Minibinder substitutions against a bacterial aspartate kinase

Target, a bacterial aspartate kinase: MSGKIECGGLTRRENLVLVELRGFAPLAGHRRNVLKRFGDYAIPLCYLTVGWDADDAENLSICLSRADLERAEPLLAMLSTEIAPRRVVTWHPVTILTVYGPHFLERYGLANEFIATLADHRLTVLSICSSVNSVSFVVHERDVETTVHALSERFNWPD

Starting 64-residue binder: DDDVDFEILEFDVEDEDGERERFTVAIVRDGDNINVNVALADEDIDPNQLYELMVLLDEYLEEN

In silico complex, binder last:
């Protein structure tokens, strides 16, 4: 109880698909082509991260509604050919949990505290996105209630 | 720890209808790993706006 981290809120967005394009050449044309293709198909996105690792390989993660997955499948096949990532991984159903609070970036390592909390409960974090005032993480939808409970042991937020 | 660098950018994107959207982007550098996080705030976003954002972000990254 004592020592809980005070947060501004918790939100959740359910019934999603996480798509990861991993290990592709870090060309601006590739990441822009992904977004262009989703735009051409009119498939909205609700999560976006781009990363580069020590091998100078690019990784891109996106979330879309599960209702759009069937429409997205030919698009993902086309992108896999065009971009040639080492892997394409699709997870569904997933939920995005977002914790809001003041100054999350000022408390470096806060994302690691979330990950450690979930690891203590043997819960999987599929993706994480830290921003100025929020941390979002993607979990299997079946794990949402257990994940929220685990987070409440170390974090407080208004009801 | 203290070696994690955060750079916060704001981009104004204008669509063909003249509607403006503001995006906050965090560039997080942790050793050799770089992550670009786009704050979407639980909203469904038109990927055409994210495309325009990515064009602006790529120009920034090339200059800096």
């Amino acid at each position: 109880m004592s020592g809980k981290i005070e947060c501004g809120g918790l939100t959740r967005r359910e019934n999603l698909v996480l798509v990861e394009l991993r290990g592709f050449a870090p060309l601006a044309g590739h990441r822009r082509n992904v977004l262009k293709r989703f735009g051409d198909y009119a498939i909205p996105l609700c999560y976006l991260t781009v990363g580069w690792d020590a091998d100078d390989a690019e990784n891109l993660s996106i979330c879309l509604s599960r209702a759009d997955l069937e429409r997205a499948e030919p698009l993902l096949a086309m992108l896999s050919t065009e971009i040639a990532p080492r892997r394409v991984v699709t997870w569904h159903p997933v939920t995005i949990l977002t914790v809001y609070g003041p100054h999350f970036l000022e408390r470096y390592g806060l994302a690691n505290e979330f990950i450690a909390t979930l690891a203590d409960h043997r819960l999987t974090v599929l993706s994480i996105c830290s921003s100025v005032n929020s941390v979002s993480f993607v979990v299997h939808e079946r794990d949402v209630e257990t994940t929220v409970h685990a987070l409440s042991e170390r974090f407080n937020w208004p009801d | 720890d203290d070696d994690v660098d955060f750079e916060i950018l704001e981009f104004d994107v204008e669509d063909e209808d003249g509607e403006r959207e503001r995006f906050t982007v965090a560039i997080v550098r942790d050793g050799d790993n770089i992550n670009v996080n786009v704050a979407l705030a639980d909203e469904d976003i038109d990927p055409n706006q994210l495309y325009e954002l990515m064009v602006l972000l790529d120009e920034y990254l090339e200059e800096n």

All structures and binding outcomes here were computed predictions, and none was measured.

The first mutant changed binder alanine 39 to methionine and tyrosine 51 to leucine, and predicted binding was far weaker than for the starting design, which remained the baseline. Met39 pressed closer to target Ser131, while helical Leu51 kept the tyrosine's contacts with target Arg32 and Lys36 and added Leu35. These gains did not explain the decline, though binder Asp42 lost hydrogen bonds to target Thr11 and Thr98.

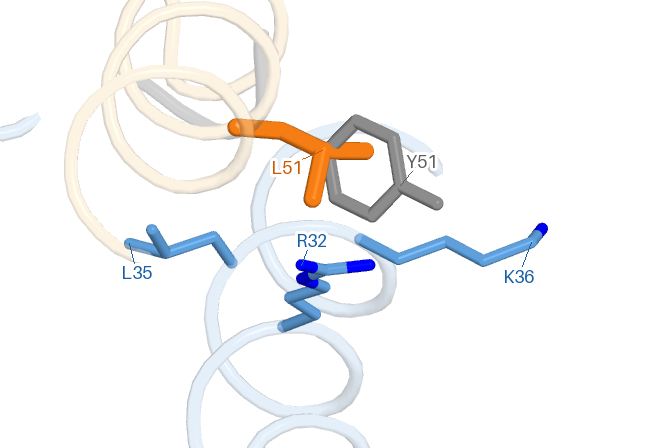
Tyrosine 51 to leucine beside target Arg32, Leu35 and Lys36, with the old side chain gray, the new one orange and target residues blue. Throughout, dashed lines are the polar contacts of just the one model drawn; the text counts only contacts that most of the models share.

Changing aspartate 1 to valine and valine 38 to histidine was expected to reduce affinity sharply. Terminal Val1 only grazed target Tyr108. In the binder's third strand, Val38 had lain against target Leu48 and shared a backbone hydrogen bond with it. His38 lost the bond and most of the contact, suggesting that a polar ring fitted poorly there.

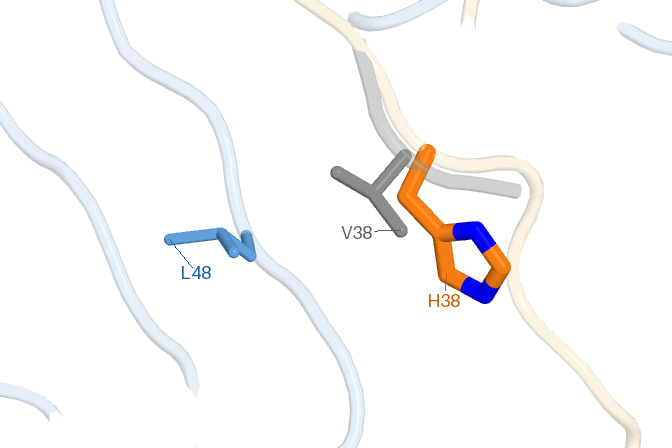
Valine 38 to histidine beside target Leu48.

With asparagine 37 to lysine and tyrosine 51 to methionine, predicted binding was much weaker. The strand residue Asn37 had hydrogen-bonded to the backbone of target Ser130, whereas Lys37 bonded to that of Ile128. Met51 still met target Arg32 and Lys36, but nearby binder Met54 lost target Arg31. Either substitution could have been responsible.

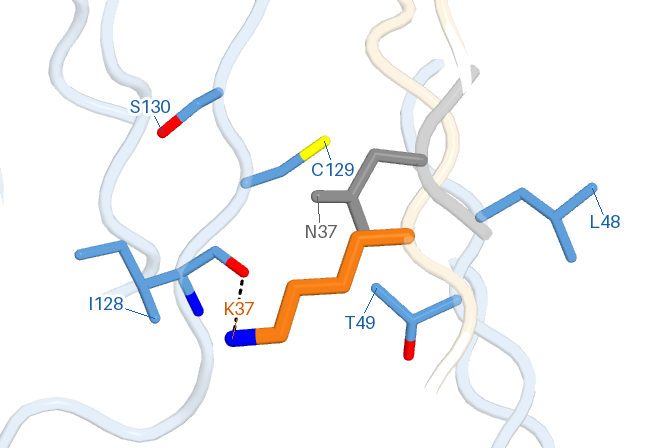
Asparagine 37 to lysine among target Thr49, Ile128, Cys129 and Ser130.

Aspartate 32 to isoleucine with methionine 54 to glutamate was predicted to be very harmful, and the complex could not be modelled reliably. In the baseline, loop residue Asp32 touched target Ala54, and helical Met54 lay against target Arg31, Arg32 and Leu35. Despite the arginines, a charged glutamate may have been a poor replacement for nonpolar packing.

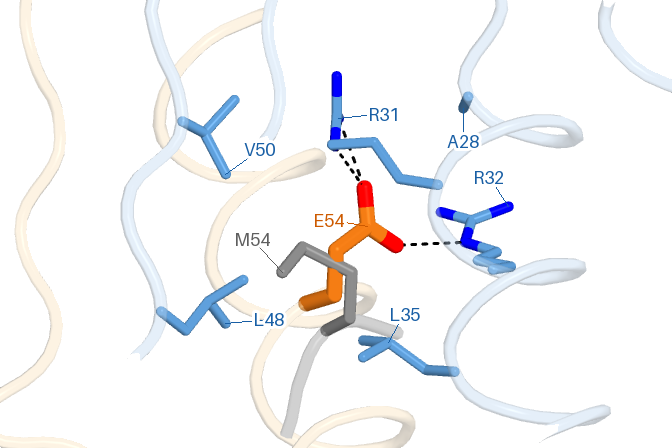
Methionine 54 to glutamate near target Arg31, Arg32 and Leu35.

Alanine 39 to phenylalanine with aspartate 58 to lysine was expected to reduce affinity severely, and the binder's placement was again uncertain. Helical Asp58 had formed salt bridges with target Arg31 and Arg32, so lysine probably turned attraction into repulsion. The bulky Phe39, where alanine had just skimmed target Ser131, may also have contributed.

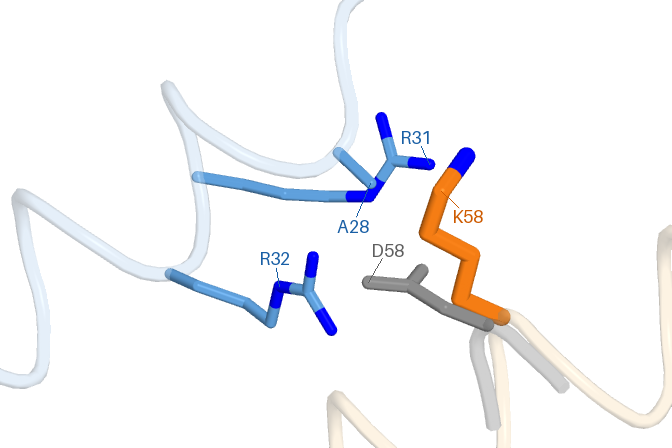
Aspartate 58 to lysine, laid onto the baseline's pose, near target Ala28, Arg31 and Arg32.

The mutant with phenylalanine 6 to leucine and alanine 26 to serine was predicted to be harmless but no improvement, so the baseline stayed. In the first strand, Leu6 kept little of the ring's contact with target Leu105. In the second, Ser26 gained a hydrogen bond to the backbone of target Ser130. The loss and gain may have cancelled.

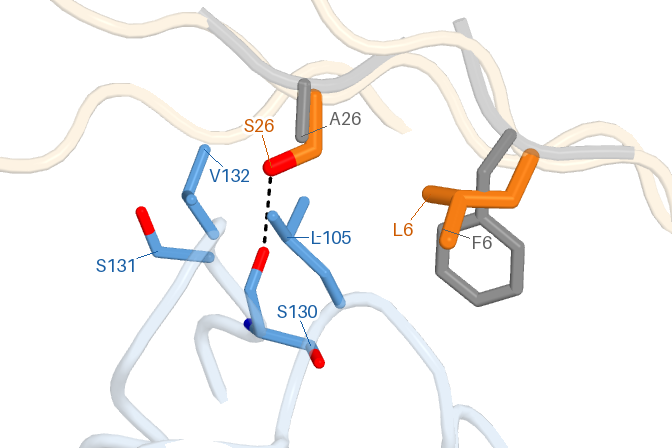
Alanine 26 to serine and phenylalanine 6 to leucine near target Leu105 and Ser130.

Valine 38 to alanine with alanine 39 to serine gave weaker predicted binding. Ala38 preserved the backbone hydrogen bond to target Leu48 but no longer rested against it, while Ser39, like alanine, only brushed target Ser131. Lost hydrophobic contact was the likelier cause.

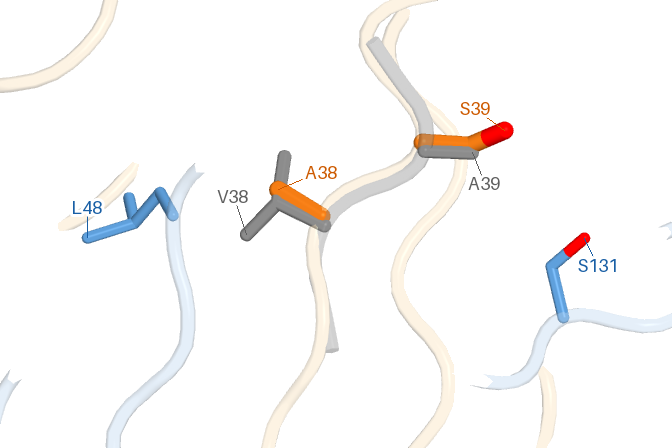
Valine 38 to alanine and alanine 39 to serine beside target Leu48 and Ser131.

Isoleucine 45 to methionine with leucine 61 to valine was predicted to be harmful. Loop residue Met45 kept its backbone bond to target Leu45 and added packing against Leu45, Cys46 and Tyr47. However, binder Leu40 lost target Tyr47, perhaps displaced by the methionine, and helical Val61 gave up a faint contact with target Trp52.

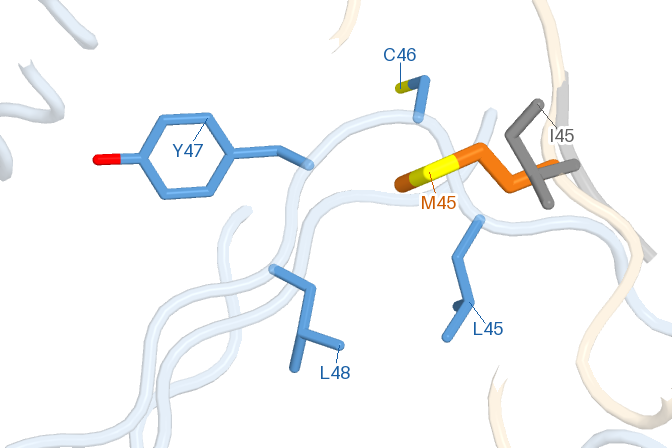
Isoleucine 45 to methionine beside target Leu45, Cys46 and Tyr47.

Aspartate 32 to glutamate with asparagine 37 to histidine was expected to enhance affinity, and this mutant became the baseline. Glu32 touched target Ala54 as before. His37 retained the contacts with target Cys129 and Ser130, including the hydrogen bond, and also reached Thr49. The ring plausibly added surface while keeping the bond that lysine had lost, although neither substitution was tried alone.

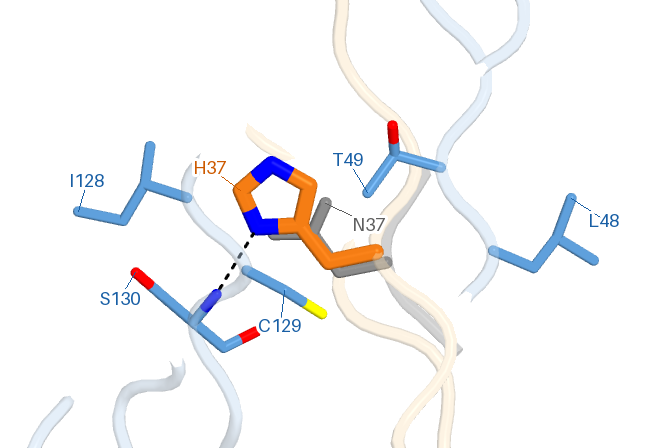
Asparagine 37 to histidine among target Thr49, Cys129 and Ser130.

Against this new baseline, glutamate 32 to methionine with leucine 50 to methionine made predicted binding far weaker. Met32 still touched target Ala54. On the binder's helix, Met50 kept target Leu35 and Leu48 but lost Leu45, so branched leucine may have fitted this hydrophobic patch better. Binder Asp42 also lost its hydrogen bonds to target Thr11, Arg13 and Thr98.

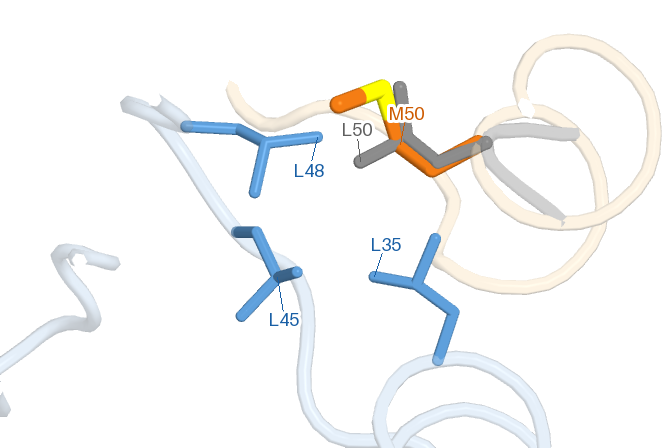
Leucine 50 to methionine among target Leu35, Leu45 and Leu48.

Isoleucine 8 to valine with aspartate 42 to serine left predicted binding about the same and was not kept. The shorter Val8, in the first strand, held target Val132 but lost Leu105. Loop residue Ser42 dropped the hydrogen bonds to target Thr11 and Thr98, while keeping the backbone bond to Arg13 and nestling against it. The threonine bonds therefore seemed dispensable, and an unlikely sole cause of earlier declines.

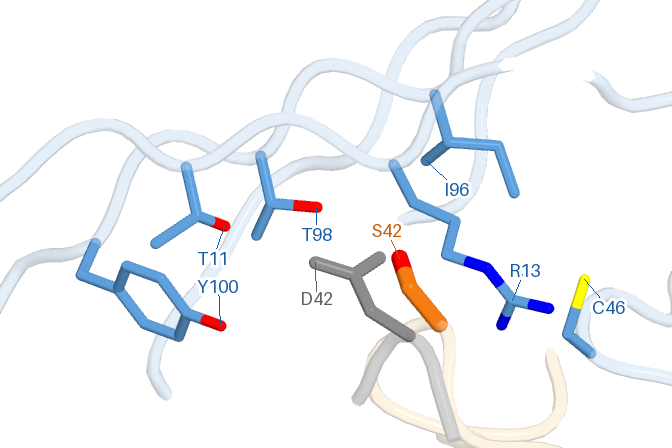
Aspartate 42 to serine near target Thr11, Arg13 and Thr98.

Asparagine 48 to serine with tyrosine 51 to tryptophan, both in the helix, was predicted to be strongly harmful. Ser48 lost contact with target Gly39. Trp51 added target Leu35 and a hydrogen bond to the backbone of Arg32, yet binder Asp42 lost its bonds, including that to target Arg13. The larger ring may have shifted the binder.

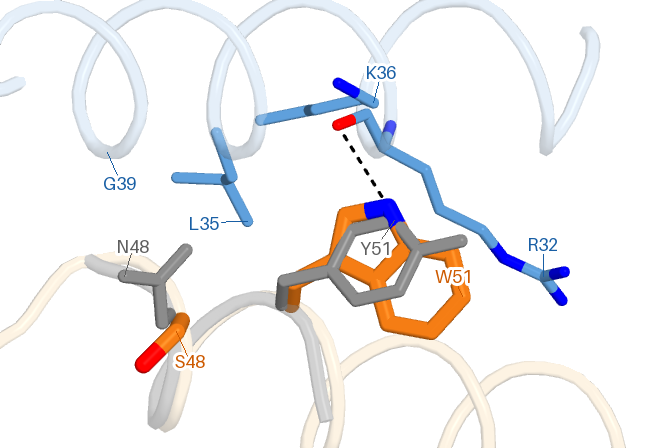
Tyrosine 51 to tryptophan and asparagine 48 to serine near target Arg32, Leu35, Lys36 and Gly39.

Predicted binding for threonine 24 to asparagine with valine 36 to tyrosine was much weaker. Asn24, in the second strand, lost a marginal contact with target Ser131. Tyr36, in the third, kept the backbone bond to target Val50 and lay against Val50 and Trp52. Binder Asp42 lost its backbone bond to target Arg13, but the contacts offered no clear explanation for so large a drop.

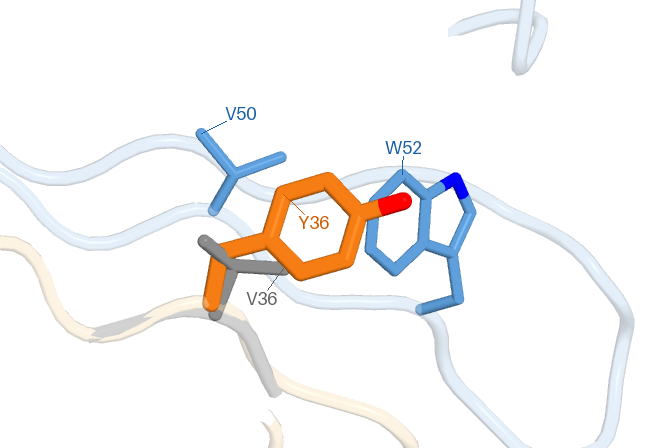
Valine 36 to tyrosine beside target Val50 and Trp52.

Alanine 26 to valine with isoleucine 45 to histidine was predicted to be helpful, and both joined the baseline. Ala26 had scarcely reached target Ser130, whereas Val26 settled against Leu105 and Ser131. His45 simply kept the backbone bond to target Leu45. Valine filling a partly hydrophobic gap was a plausible source of the gain, though the pair was not separated.

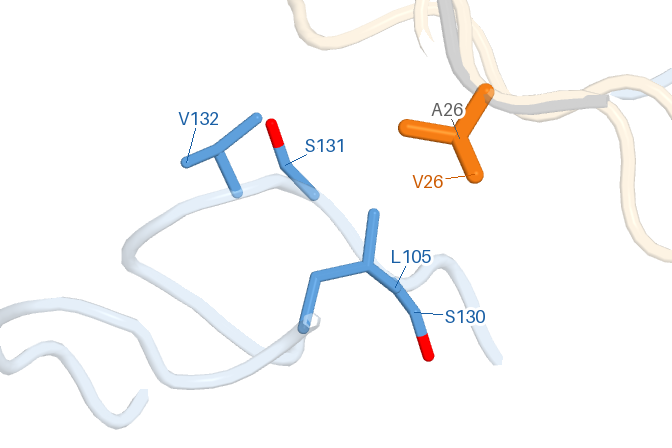
Alanine 26 to valine among target Leu105, Ser130, Ser131 and Val132.

Glutamate 32 to arginine with aspartate 58 to tyrosine was expected to reduce affinity relative to that baseline. Binder Arg32 still touched target Ala54. Tyr58 leaned on target Arg31 but gave up the salt bridges to Arg31 and Arg32. As with lysine, removing the negative charge probably mattered.

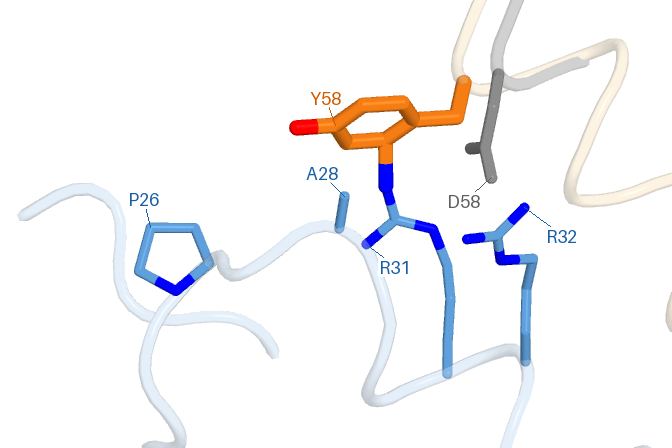
Aspartate 58 to tyrosine near target Ala28, Arg31 and Arg32.

Valine 38 to leucine with leucine 40 to asparagine gave weaker predicted binding. Although larger, Leu38 lost the packing against target Leu48 and kept only the backbone bond, suggesting that valine's shape mattered. Polar Asn40 lost the loop's contacts with target Cys46 and Tyr47.

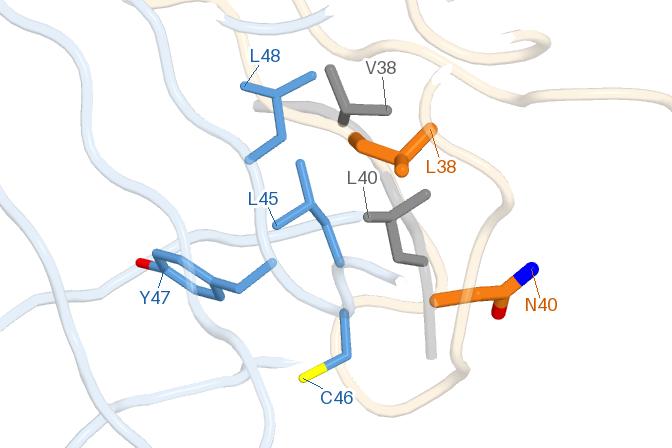
Leucine 40 to asparagine and valine 38 to leucine near target Cys46, Tyr47 and Leu48.

The best design carried alanine 26 to valine, aspartate 32 to glutamate, asparagine 37 to histidine and isoleucine 45 to histidine. Its predicted binding was stronger than that of the starting design, and its interface was modelled with confidence.

Final binder: DDDVDFEILEFDVEDEDGERERFTVVIVRDGENINVHVALADEDHDPNQLYELMVLLDEYLEEN

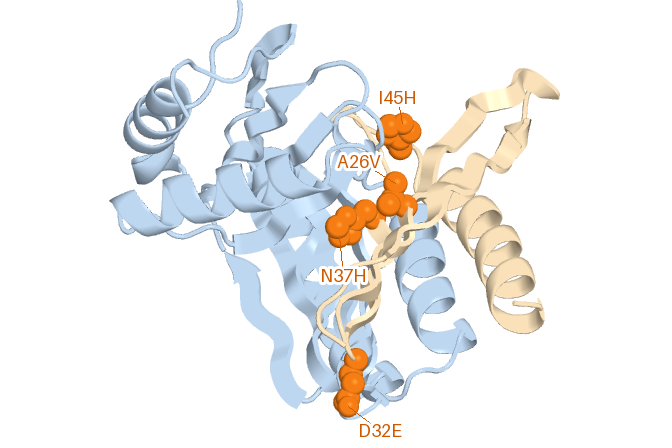
The final complex, with the target pale blue, the binder pale orange and the substituted side chains as orange spheres.

Because substitutions came in pairs, preferences at single positions remained inferences. The predictions favored a binder strand paired through the backbones of Ile34, Val36 and Val38 with target Trp52, Val50 and Leu48. They favored valine at 36 and 38, histidine at 37 to bond with target Ser130 and reach Thr49, valine at 26 against target Leu105, and hydrophobic Leu40 against target Cys46 and Tyr47. On the binder's helix, they favored nonpolar Leu50 and Met54 against target Leu35, Tyr51 along target Arg32 and Lys36, and acidic Asp58 facing target Arg31 and Arg32. Binder positions 6, 8 and 42 tolerated the smaller residues tried.

The predictions argued against removing the negative charge at binder position 58, placing a charge at 54, or replacing Val38, Ala39 or Tyr51, where every mutant fared worse. Added contacts were not enough on their own, and the favored mutants gained them while preserving the strand pairing and salt bridges.